# Designing a minibinder for a HicA family toxin

A leucine on a helix marks this site, with lysines and an arginine close by and a cysteine-bearing strand alongside. It belongs to the target, a type II toxin-antitoxin system HicA family toxin from Cyanophyceae.

Target sequence: MPKKIRELKAILLKAGFICEPGKGSHTKWSHPLLLGKLTLSGQDGADAKPYQEKDVTMALKTLVKRKSEEGIE

Starting 80-residue minibinder: MSEEEVEELVDLFQMLLEQYGAEEVLEYMMEKLGEGAYEKMPEVFKAFQKRIAEQDISDSVVDKYLDVYENFYDEEEEEQ

All structures and binding outcomes here are predictions, with no measurements to back them.

The leucine, target L13, meets binder Q49 and I52 from helix 3 and binder Y65 from helix 4. Around it, binder K46 forms a salt bridge with target E20, binder D59 with target K14, and binder D63 and D67 with target R6. Each round makes substitutions in the current lead, the best design up to that point. Residues belong to the binder unless marked as the target's.

## Round 1

V62I + Y69F + E70N is predicted to improve binding greatly and becomes the current lead. All three sit on helix 4. The larger I62 keeps valine's contact with target A10 and also reaches target K14. Without its hydroxyl, the ring at 69 extends its packing from target C19 to target E20 and P21. N70 hydrogen-bonds to target D44, where glutamate puts two negative charges together. Better packing and less repulsion plausibly outweigh the loss of I57's backbone hydrogen bond to target K14, though no single substitution can take the credit.

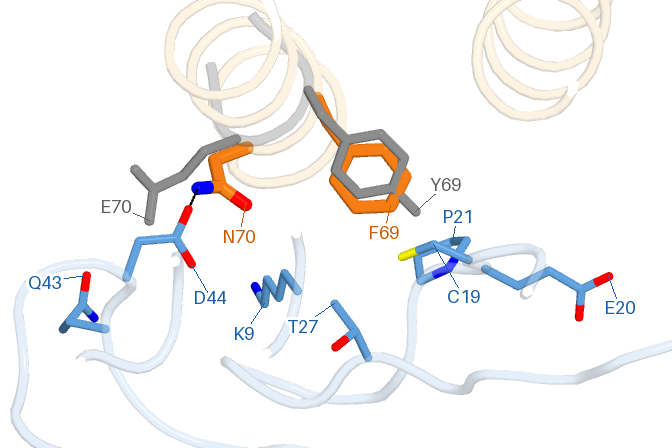
Y69F and E70N are shown with old side chains in gray, new ones in orange, and target residues, including C19, E20, P21 and D44, in blue. The close-ups each come from a single predicted structure, whose polar contacts are dashed; only those that persist from model to model count as bonds in the text.

## Round 2

A53V + I57M + Y73F is predicted to impair binding, so the current lead stands. On helix 3, V53 packs against target K14, which alanine only grazes. Loop residue 57 still just brushes that lysine, and the helix 4 ring at 73 still rests on target P21. These contacts do not explain the decline.

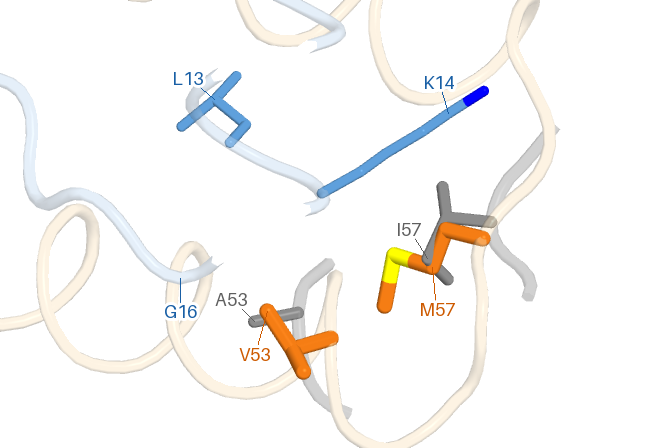
A53V and I57M appear beside target L13, K14 and G16.

## Round 3

I52V + D63S + F69R is predicted to be severely damaging and is dropped. The variant has no reliable bound arrangement, so only the old contacts offer clues. Valine shortens a side chain lying against target L13 and K14, while arginine puts a charge where a ring covers target C19, E20 and P21. Either seems costlier than losing D63's now faint contact with target R6.

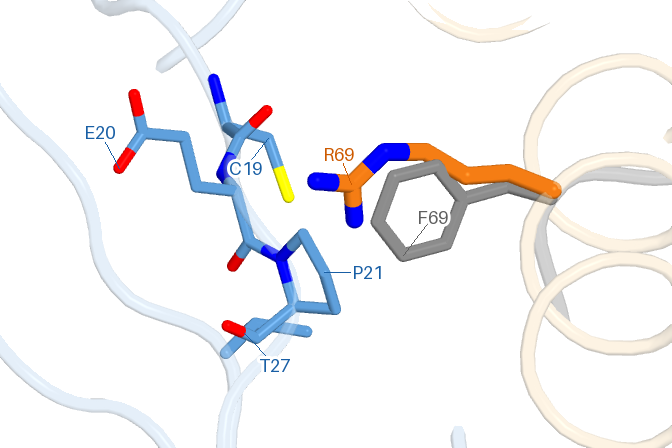
F69R is laid onto the earlier design's pose, near target C19, E20, P21 and T27.

## Round 4

The prediction for D63V + Y65F + L66I is impaired binding, and the current lead stays. Along helix 4, V63 packs against target R6, F65 remains on target L13, and I66 keeps target K9 while trading target R6 for L13. Elsewhere, Q49 gains contact with target I18, but K46 loses its salt bridge to target E20. Two new β-branched residues, which suit helices less well, may subtly shift the fit.

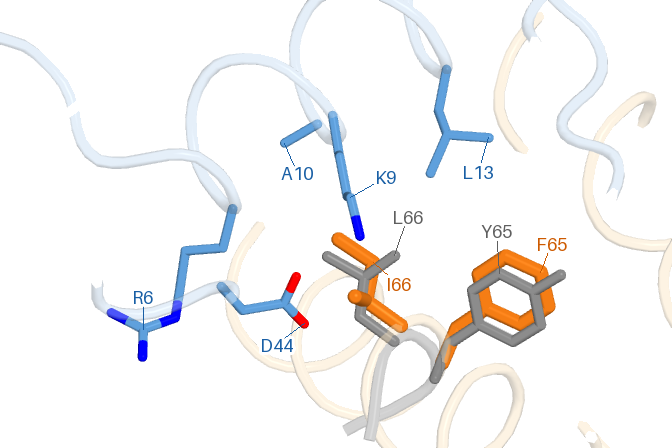
L66I and Y65F are drawn with target R6, K9, A10 and L13.

## Round 5

D63N + E78A is predicted to be advantageous, and both are carried forward. N63 only skims target R6, as aspartate does, and position 78, near the end of helix 4, has no lasting target contact before or after. Two negative charges disappear, but the contacts give no reason for the gain.

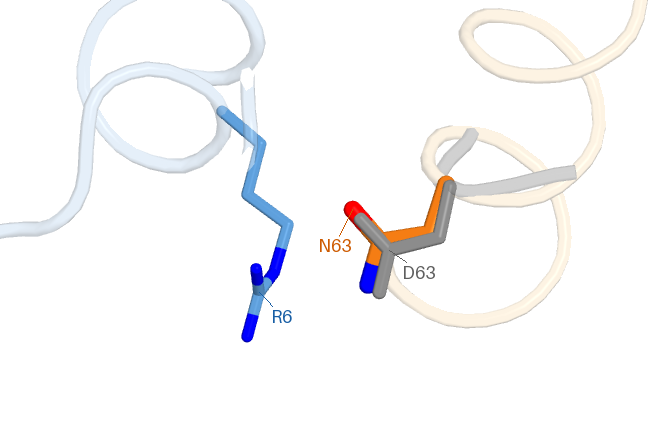
D63N is shown next to target R6.

## Round 6

E4K + Q55E + N70D is predicted to be damaging and is not kept. Position 4 on helix 1 and loop position 55 make no stable target contact in either form. D70 replaces the amide's hydrogen bond to target D44 with an acid facing an acid. That repulsion is the likeliest cause, despite a new hydrogen bond from E77 to the backbone of target G24.

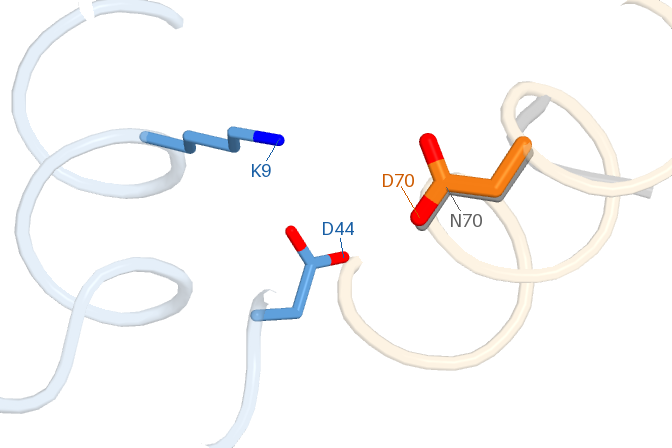
N70D appears with target K9 and D44.

## Round 7

With Q49I + L66Q + F69N, binding is predicted to be sharply impaired, leaving the current lead in place. The variant cannot be positioned with confidence. Isoleucine cannot supply Q49's hydrogen bond to the backbone of target C19. Polar amides also replace L66, which lies against target R6 and K9, and F69, which covers target C19 and P21. Any of these losses could matter.

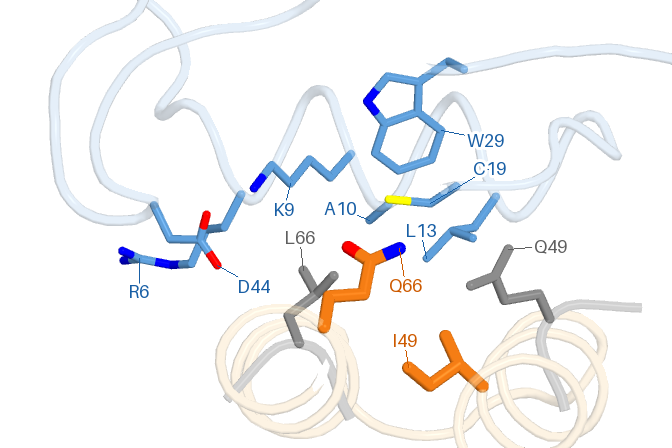
Q49I and L66Q are overlaid on the earlier pose, with target R6, K9, L13 and C19.

## Round 8

I57Y + I62F is predicted to be highly damaging and is set aside. Y57 loses the loop's light touch on target K14. F62 keeps target A10 but leaves target K14 for K9 and L13. The D59 salt bridge to target K14 and the Y65 contact with target L13 both vanish, suggesting that the bulky ring crowds its neighbors out.

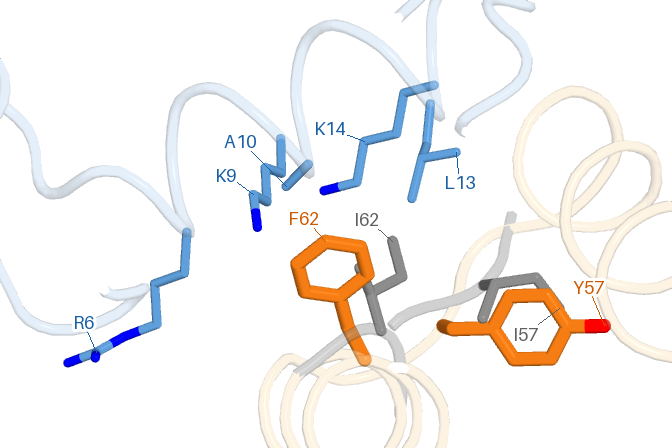
I62F and I57Y are shown with target K9, A10, L13 and K14.

## Round 9

I57V + I62R + L66N is predicted to impair binding heavily, and none is retained. The binder adopts a different pose, in which none of the three holds a target contact. Charged and polar groups probably cannot replace the nonpolar surface that I62 offers target A10 and K14, and L66 offers target R6 and K9.

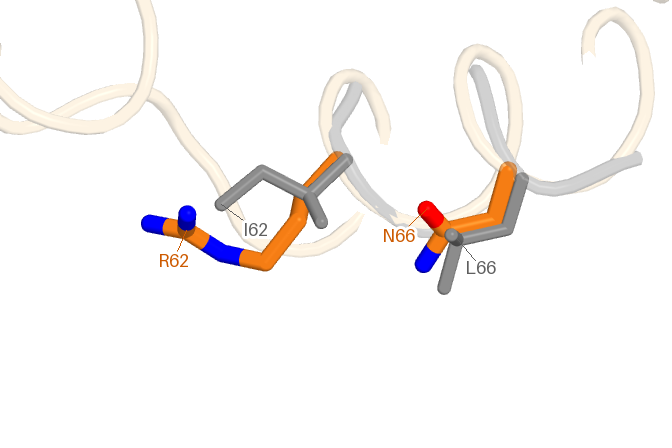
L66N and I62R are shown with the old binder laid onto the new pose and no target residue near enough to draw.

## Round 10

Severe damage to binding is predicted for Q49F + L66D, so the current lead holds. No dependable complex emerges. Phenylalanine adds bulk near target L13 and cannot hydrogen-bond to target C19. Aspartate might seem to suit target R6 and K9, but leucine probably serves by packing along their hydrocarbon stems, which a short acid does poorly.

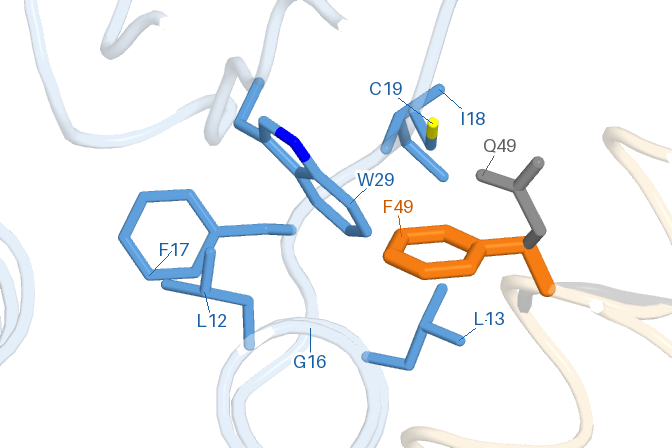
Q49F is placed on the earlier pose, among target L13, F17, I18 and C19.

## Round 11

A53L + Y73V is predicted to be strongly damaging and is discarded. L53 packs against target G16, where alanine lightly touches target L13, K14 and G16. V73 still meets target P21. Crowding at 53 or losing the ring's broad face at 73 may contribute, though the contacts hardly account for so large an effect.

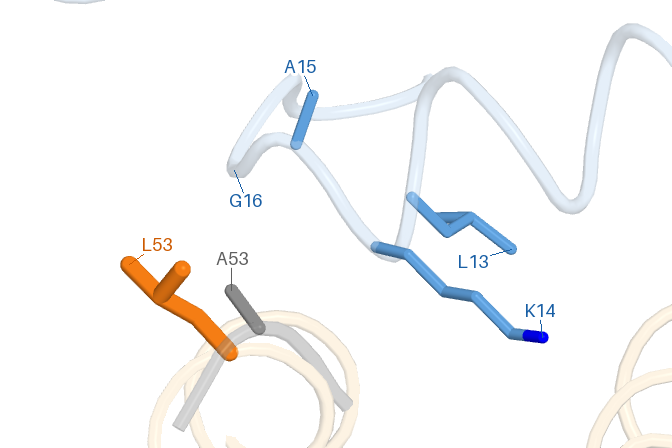
A53L is drawn beside target L13, K14, A15 and G16.

## Round 12

I62M + N63R is predicted to impair binding and goes no further. M62 keeps isoleucine's contacts with target A10 and K14, though with a more flexible chain. R63 presses against target R6, which asparagine only grazes, and their like charges may explain the setback.

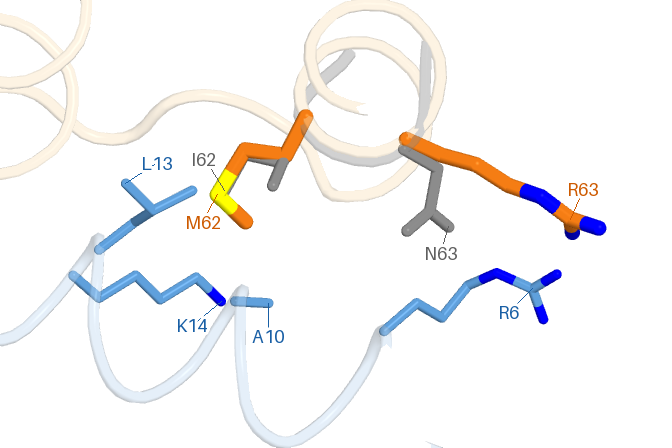
I62M and N63R appear with target R6, A10, L13 and K14.

## Round 13

For L66N + E77D, the predicted damage is large, and the current lead is unchanged. Leucine's packing against target R6 and K9 gives way to glancing contacts with target R6, K9, L13 and D44. Farther along helix 4, D77 gives up only faint contacts with target G22 and G24, so the missing leucine is the more probable cause.

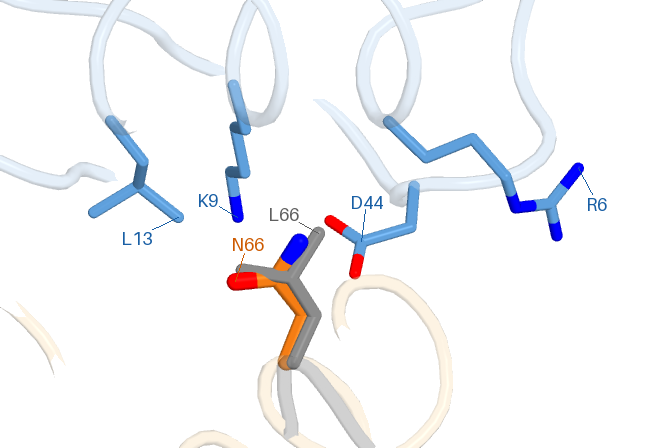
L66N is shown among target R6, K9, L13 and D44.

## Round 14

L12I + K46E + F69Y is predicted to be damaging and is not adopted. Position 12 on helix 1 stays out of the interface. Reversing the charge at 46 removes the salt bridge to target E20, and the glutamate rests on target I18 instead. Y69 keeps target C19 but loses target P21, mirroring round 1. Both interface changes may contribute.

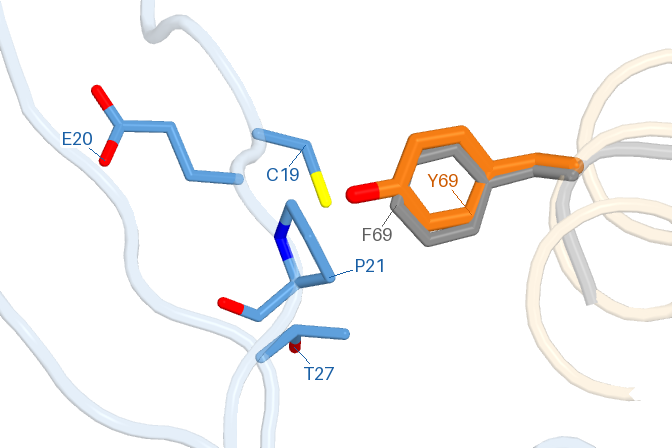
F69Y is drawn with target C19, E20, P21 and T27.

## Round 15

K46S + F69W is predicted to impair binding, so the current lead remains. W69 preserves phenylalanine's contacts with target C19 and P21 and adds target E20. The short, neutral S46 loses lysine's packing and salt bridge with target E20. That loss is a plausible cause, although a cost from the larger ring cannot be excluded.

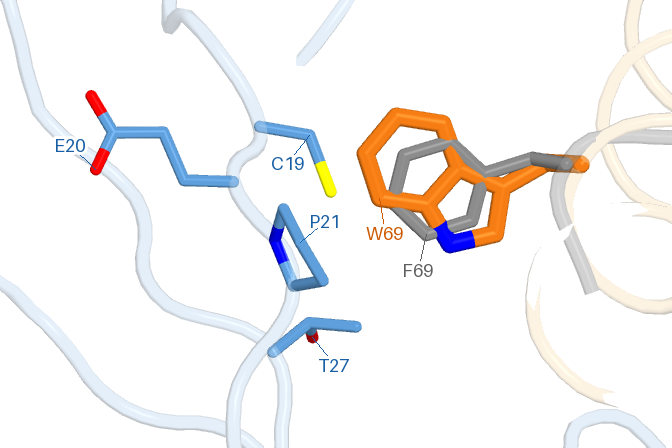
F69W appears beside target C19, E20, P21 and T27.

## Round 16

E31K + E76K + E79A is predicted to improve binding and becomes the current lead. Position 31 is on helix 2 and the others are near the end of helix 4, and none engages the target steadily before or after. The contacts leave the gain unexplained. Reduced repulsion within this very acidic binder is one possibility.

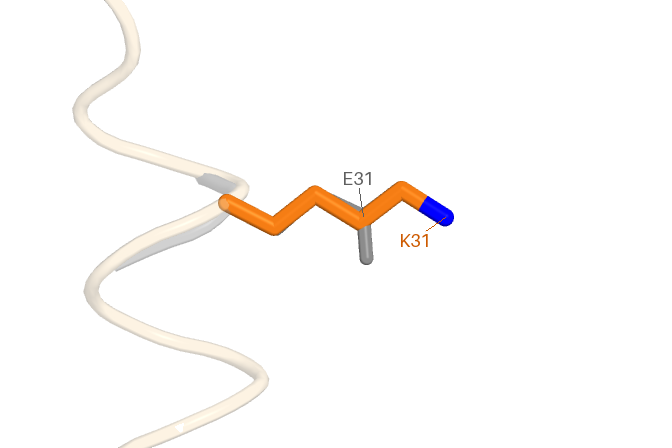
E31K is shown with no target residue close enough to draw.

## What the target wants

The best design comes from round 16 and carries E31K + V62I + D63N + Y69F + E70N + E76K + E78A + E79A. It is predicted to bind far better than the starting design, with a confidently modelled interface.

Final sequence: MSEEEVEELVDLFQMLLEQYGAEEVLEYMMKKLGEGAYEKMPEVFKAFQKRIAEQDISDSVINKYLDVFNNFYDEKEAAQ

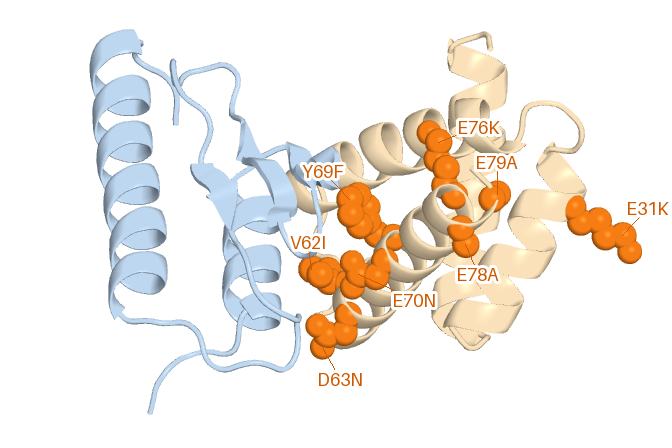
The whole final complex is shown with the target in pale blue, the binder in pale orange, and side chains that differ from the start as orange spheres.

The predictions favor a largely nonpolar face on binder helices 3 and 4. Medium-sized aliphatic side chains suit the target's helix: I52 on target L13 and K14, I62 on target A10 and K14, and L66 along target R6 and K9. Aromatic rings complete the face, with Y65 on target L13, F69 on target C19 and P21, and Y73 on target P21.

Around that face, the favored polar partners are K46 for target E20, D59 for target K14, the Q49 amide for the backbone of target C19, and neutral N70 for target D44. A small residue at 53, asparagine at 63 and fewer acids outside the interface also accompany the best predictions.

The predictions disfavor polar or charged replacements for L66 and F69, a ring or a charge at 62, and like charges facing target R6, E20 or D44, although D67 remains near target D44 in the final design. Because every round combines substitutions, each preference is an inference, best supported where it recurs, as at 62, 66 and 69.